Side-chain substitutions in a nanobody against a Pleosporales cobalamin B12-binding domain-containing protein

A surface that mixes hydrophobic side chains with charged ones poses a problem of balance: a binder must cover the former without stripping water from the latter and leaving them unpaired. The target here, a cobalamin B12-binding domain-containing protein from Pleosporales (possibly a single domain of it), presents such a surface across helices, strands and loops. All structures and binding changes described are computational predictions, not experimental observations.

Target sequence: MEQPRRGPFRLVTVNTAPERAKKVIGRMIEELDGHYKIDHVANCTKIDEVASTVREHQPEVLFSASMWTPEEVAKIHSIAKSERPVQHGPDAVVQYLLEVVPGLLDSIER

Starting nanobody (VHH): DVQLQASGGGSVQAGGSLRLSCVASQNIDRFLFMGWYRQVPGSQRERVALIIGDYTFYAGSVEGRFTISRDNAKNSIYLQMNNLKPEDSAVYYCRAYRGRSYWGQGTQVTVSS

Predicted structure:
Amino acid sequence: MEQPRRGPFRLVTVNTAPERAKKVIGRMIEELDGHYKIDHVANCTKIDEVASTVREHQPEVLFSASMWTPEEVAKIHSIAKSERPVQHGPDAVVQYLLEVVPGLLDSIER
Amino acid sequence: DVQLQASGGGSVQAGGSLRLSCVASQNIDRFLFMGWYRQVPGSQRERVALIIGDYTFYAGSVEGRFTISRDNAKNSIYLQMNNLKPEDSAVYYCRAYRGRSYWGQGTQVTVSS
């Protein structure tokens, strides 16, 4: 079984409250330090910022905060998926953007 | 020490709904994350949903049907389960993490066809 990557993983958040995003993600990064390296590289406060932000930073991970409706979340994910170059195929892009951090959290203190 | 009490399980027909609650003995702001896991006898416990601050995540098999939420004033998280299927039958456990995991005792969900 191959060991998972320790990082760094570039994280973009989509959250209308940027200071709250920094606080929550900063705590997560600190708690995961020693296991995985995560860099919080940007926050989008509006959906129309997502395309350029993903293009610029090429994040492995994207979090959408709970204030977005299911339709808005789907739009955010679709935009983010379309702006990344295909490195590992479509399934790999979905895996990295949406599922990496939940998988890491499952692994700590099993 | 942290104690988690899960409740809200029961028996429903396929297509029905249930709402699970998990009450913590401490302010839930203290946890890095909380979540719901489920286990069918003879299988490994699997992740259903997580909440990290304002961010939520779902297993693919429940996306669009289940919603995790939190209420800090009640020290609680919830799992709203809609359009239930027989495959959702399991014991559901809540988890809270701060330096280590704390687990509730579980609540049984049974969905009949």

Numbering is sequential along each chain and follows no antibody scheme. In the starting model, CDR1 lies against the target helix bearing Arg27, CDR2 reaches the strands around target Phe63, and the framework and CDR3 meet the helix bearing Asp106. Each variant is made from the running best and compared with it. All mutations are in the binder.

In the Phe31Glu variant, predicted recognition of the target is poorer than in the running best, here the starting design. Phe31 in CDR1 only grazes target Arg27, and although glutamate could in principle pair with arginine, the variant has no reliable binding mode. So marginal a contact does not explain the loss.

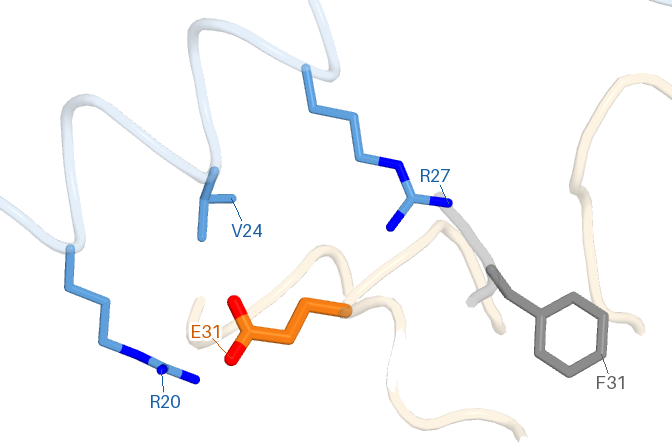
Phe31Glu overlaid on the earlier pose near target Arg20, Val24 and Arg27, with the old side chain gray, the new one orange and target residues blue. These views use one predicted model apiece and draw its polar contacts as dashes; the text counts only contacts that most of the models share.

The Thr56His change seems to help predicted binding. Thr56 in CDR2 has no persistent contact, whereas histidine rests against target Ser66, probably because its ring reaches farther. His56 is carried forward.

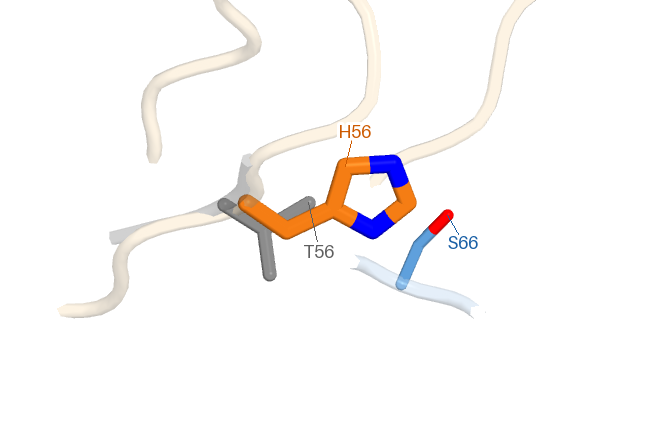
Thr56His with target Ser66.

For Leu32Asn with Gly53Tyr, the prediction is far worse binding. Leu32 in CDR1 lies against target Arg27, Met28 and Glu31, while Gly53 in CDR2 just brushes Val24. The variant cannot be placed with confidence. Either a polar amide against the methionine or a bulky ring crowding the valine could be responsible.

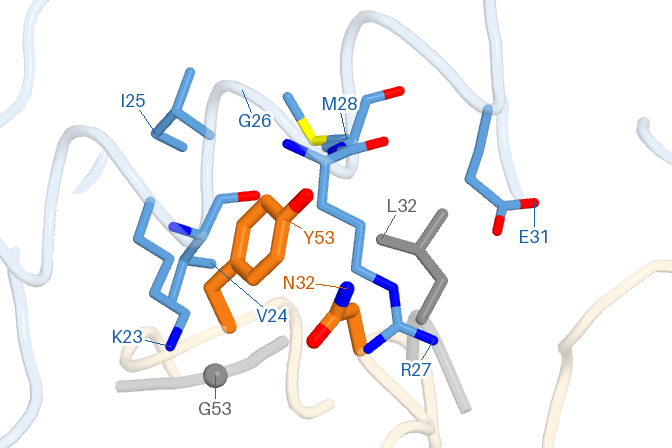
Leu32Asn and Gly53Tyr overlaid on the earlier pose near target Val24, Arg27, Met28 and Glu31.

Asp29Ser with Tyr55Lys counts as a large loss in predicted binding. Asp29 in CDR1 has a backbone hydrogen bond with target Arg27, which serine could in principle keep. Tyr55 in CDR2 fills a pocket lined by target Thr13, Val24, Ile25, Phe63, Ser64 and Ala65, and hydrogen-bonds to Asn15. No dependable pose emerges. Burying a charge in that largely nonpolar pocket is the likelier cause, though it is not isolated.

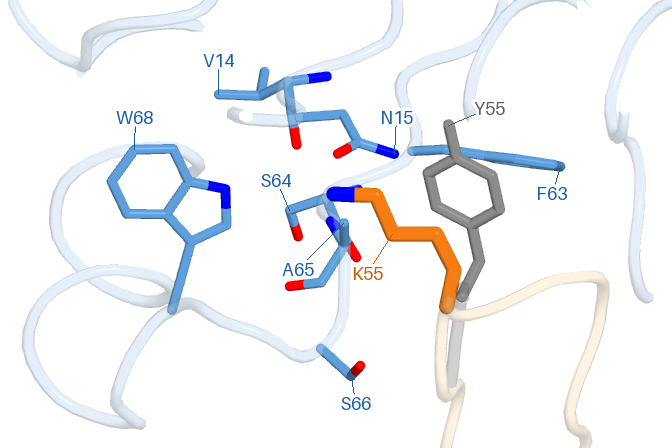
Tyr55Lys overlaid on the earlier pose near target Asn15, Phe63, Ser64 and Ala65.

The next variant combines Gly53Asn and Tyr55Val. It greatly weakens predicted binding and leaves the pose uncertain. Valine is hydrophobic but probably too short to fill the pocket as tyrosine does, and asparagine adds bulk beside target Val24. Their effects cannot be separated.

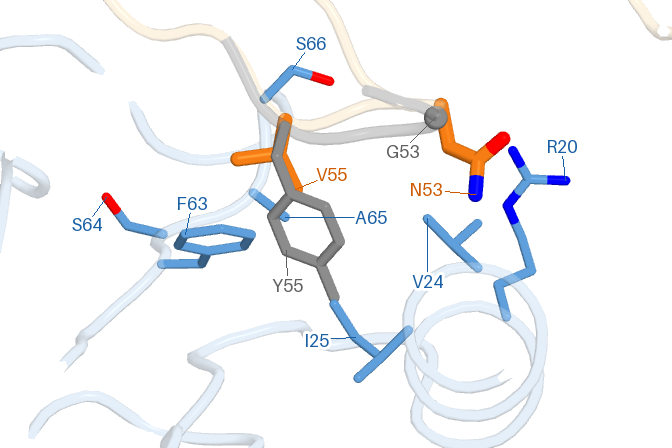
Gly53Asn and Tyr55Val overlaid on the earlier pose near target Val24, Ile25 and Phe63.

In the His56Ser variant, modelled recognition is poorer than in the running best. Serine loses the contact with target Ser66, supporting the inference that a small side chain falls short here.

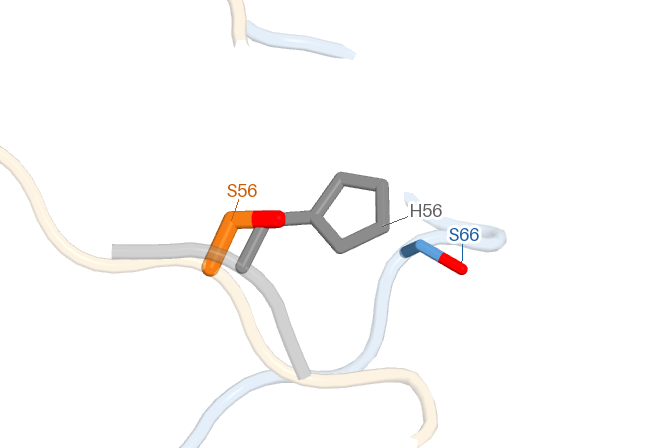
His56Ser with target Ser66.

The Leu32Arg and Asp54Gly changes together seem to hurt predicted binding severely. Asp54 in CDR2 forms a salt bridge with target Arg20 and backbone hydrogen bonds with Ser66. Glycine cannot make that bridge, and arginine replaces the leucine covering target Met28 with a positive charge beside Arg27. Either could explain why no convincing pose is found.

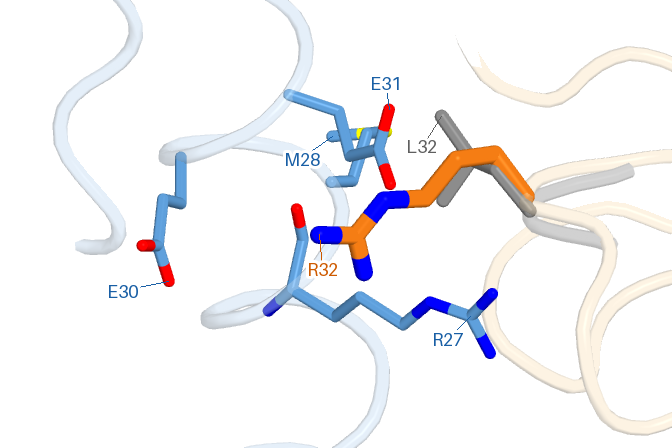
Leu32Arg overlaid on the earlier pose near target Arg27, Met28 and Glu31.

For Phe57Ser, the computed verdict is far worse binding. Phe57 in CDR2 lies on target Phe63 and Pro102, and with serine the complex is no longer reliably modelled. A small hydroxyl side chain presumably leaves these nonpolar rings uncovered.

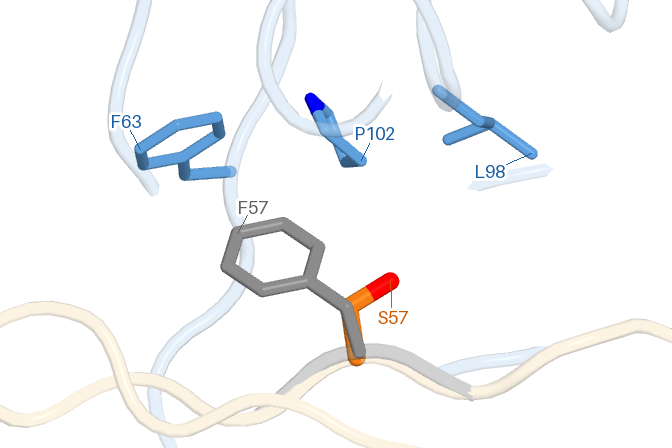
Phe57Ser overlaid on the earlier pose near target Phe63, Leu98 and Pro102.

Tyr55Phe with Tyr58Leu counts as a gain in predicted binding. Phe55 keeps most of the pocket contacts, giving up the packing on target Val24 and the hydrogen bond to Asn15. Binder Asp54 now bonds to Asn15 instead, and binder Tyr97 gains packing and a hydrogen bond with target Glu31. Neither residue at CDR2 position 58 contacts the target steadily. The hydroxyl thus appears dispensable, but neither mutation can be credited alone. Both are carried forward.

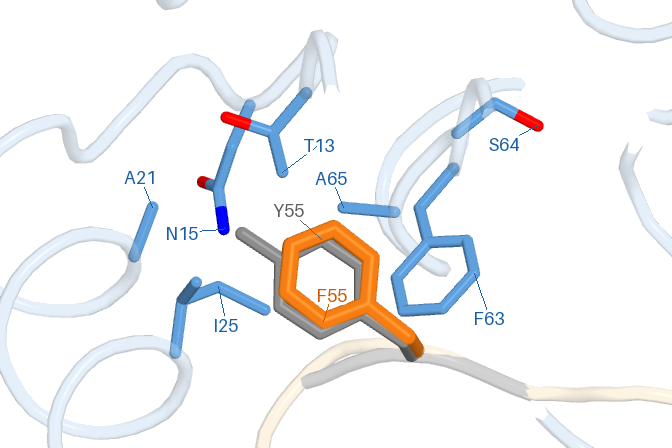
Tyr55Phe with target Thr13, Asn15, Ile25, Phe63 and Ala65.

The next mutation is Ile52Ala. It sharply reduces predicted binding. Ile52 in CDR2 sits against target Leu105, and the alanine variant has no trustworthy pose. Trimming the side chain to a methyl group probably opens a gap in the hydrophobic contact.

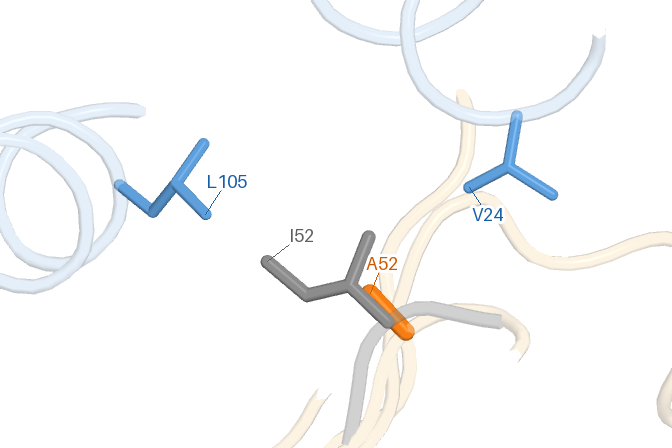
Ile52Ala overlaid on the earlier pose near target Val24 and Leu105.

In the Asp54Thr and Phe55Ile variant, predicted recognition is much poorer than in the running best, and the placement is unresolved. Threonine cannot reproduce the salt bridge to target Arg20, and isoleucine puts a branched chain where a flat ring fits beside target Phe63. Either or both may matter.

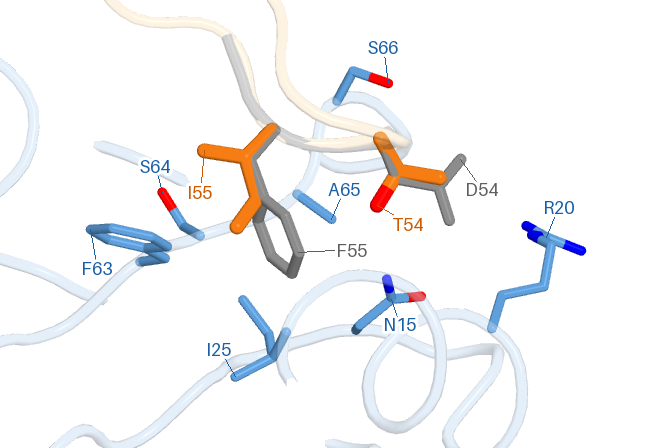
Asp54Thr and Phe55Ile overlaid on the earlier pose near target Asn15, Arg20, Ile25 and Phe63.

The Asp54Asn and Arg95Ser changes together seem to hurt modelled binding badly. Asparagine keeps the shape of aspartate without the charge that pairs with target Arg20. Serine is probably too short to replace CDR3 Arg95, which hydrogen-bonds to the backbone of target Leu105 and Ile108. Without a credible pose, the loss cannot be apportioned.

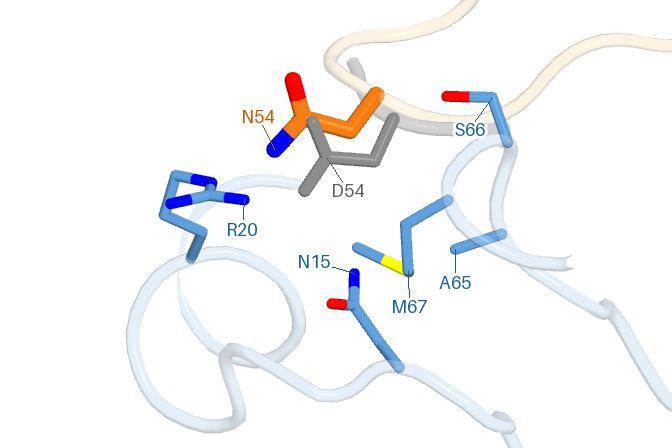
Asp54Asn overlaid on the earlier pose near target Asn15, Arg20 and Ser66.

For Phe33Trp, the prediction is worse binding. Either ring at this CDR1 position contacts target Leu105, but the variant loses the hydrogen bonds from binder Asp54 to target Asn15 and from binder Arg95 to the Leu105 backbone. The larger indole may nudge the interface out of alignment.

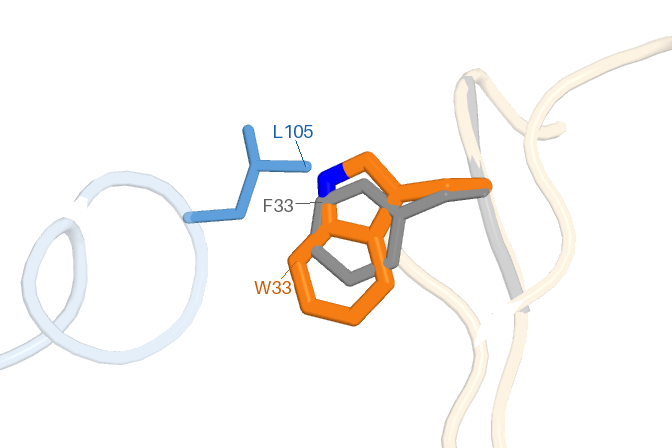
Phe33Trp with target Leu105.

Phe55Tyr with His56Val counts as a large loss in computed binding. Tyrosine regains its contacts with target Val24 and Asn15, while binder Asp54 loses its bond to Asn15 and binder Tyr97 loses its hold on target Glu31. This reverses the earlier shift with Leu58 still present, suggesting that the shift follows position 55. Valine also gives up the contact with target Ser66, so both mutations may contribute.

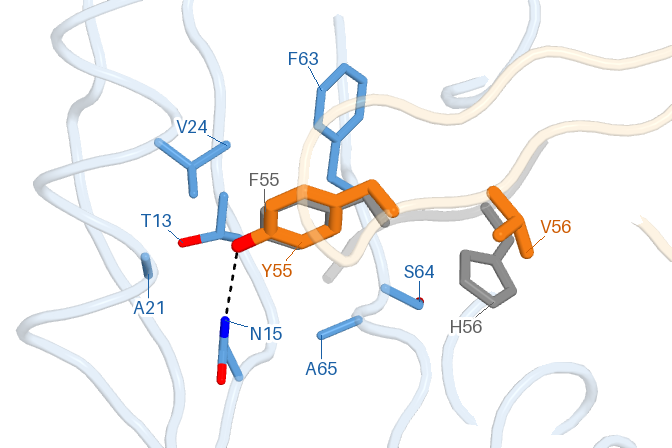
Phe55Tyr and His56Val with target Thr13, Asn15, Val24 and Phe63.

The next variant carries Asp54Gly alone. It strongly weakens predicted binding. The backbone hydrogen bonds to target Ser66 survive, but the contacts with Asn15, Arg20 and Met67 vanish, and new packing of binder Phe55 on target Val24 does not compensate. Backbone pairing appears insufficient without a side chain that engages the target, and glycine may also loosen the loop.

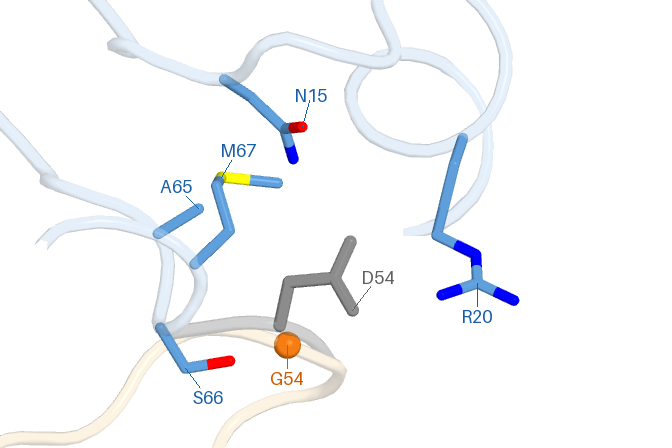
Asp54Gly with target Asn15, Arg20, Ser66 and Met67.

In the Phe57Glu variant, predicted recognition is far poorer than in the running best, where Phe57 covers target Phe63, Leu98 and Pro102. As with serine, no well-defined pose results. This nonpolar patch probably offers a carboxylate nothing to repay the loss of its water.

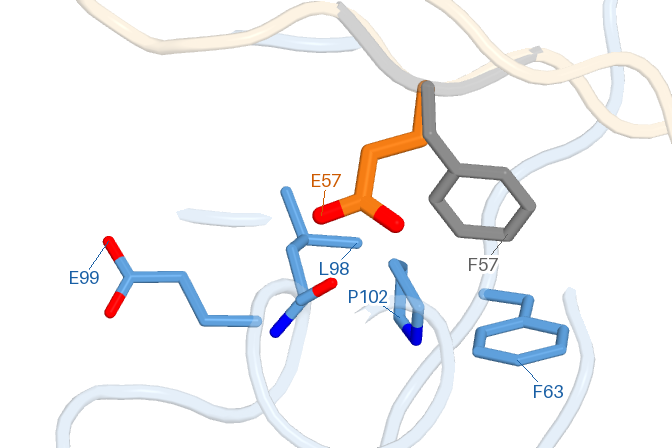
Phe57Glu overlaid on the earlier pose near target Phe63, Leu98, Glu99 and Pro102.

The Asp54Met and Arg98Gln changes together seem to help predicted binding. Methionine gives up the salt bridge and the contacts with target Asn15 and Met67, but lies along Arg20, Ala21, Val24 and Ala65 and keeps the backbone bonds to Ser66. Hydrophobic packing may therefore stand in for the charge pair. In CDR3, Arg98 has no persistent contact and, in the starting model, sits near the like-charged target Arg27; neutral Gln98 hydrogen-bonds to that arginine. Binder Arg95 also gains a salt bridge with target Glu109. Both mutations are kept, although their separate contributions are unknown.

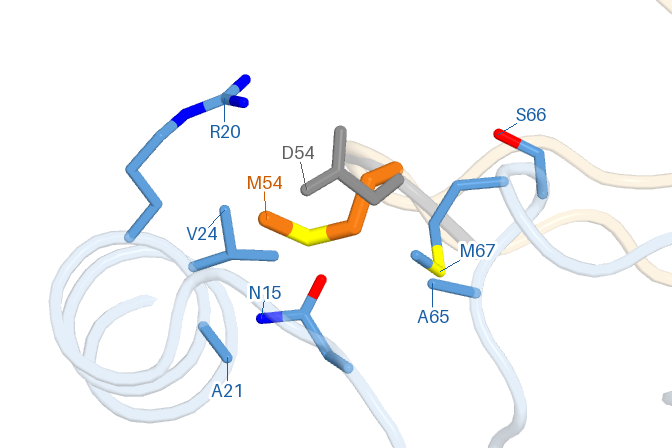
Asp54Met with target Arg20, Ala21, Val24, Ala65 and Ser66.

This variant is the best overall, differing from the start by Asp54Met, Tyr55Phe, Thr56His, Tyr58Leu and Arg98Gln. It is predicted to bind far better than the starting design, and its interface is modelled with moderate confidence.

Final nanobody: DVQLQASGGGSVQAGGSLRLSCVASQNIDRFLFMGWYRQVPGSQRERVALIIGMFHFLAGSVEGRFTISRDNAKNSIYLQMNNLKPEDSAVYYCRAYQGRSYWGQGTQVTVSS

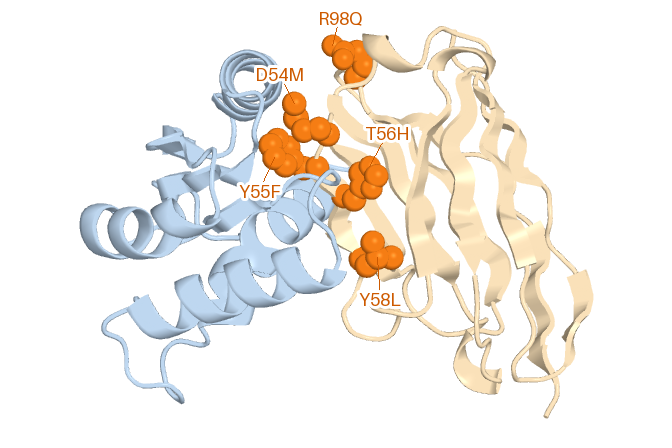
The final complex, with the target pale blue, the binder pale orange and side chains that differ from the start as orange spheres.

The predictions favor a binder whose CDR2 covers the target's nonpolar surface: isoleucine at 52 against target Leu105, an aromatic ring at 55 in the pocket by Ile25 and Phe63, histidine at 56 reaching Ser66, and phenylalanine at 57 over Phe63 and Pro102. Position 54 appears to need a side chain that engages the Arg20 region, by charge or by packing. The best combination includes Met54, Phe55 and Gln98, though each arrives with a second mutation.

Around this core, the favored design keeps binder Leu32 against target Met28 and Phe33 against Leu105. Its polar contacts include binder Arg95 with target Glu109, Tyr97 with Glu31 and Gln98 with Arg27, along with the untested framework contacts of Tyr37 and Arg47 with target Asp106. The predictions disfavor glutamate at 31, tryptophan at 33, alanine at 52, glycine at 54, small side chains at 56, and serine or glutamate at 57. On the weaker evidence of paired mutations, they also disfavor polar or charged residues at 32, larger residues in place of Gly53, and loss of the ring at 55.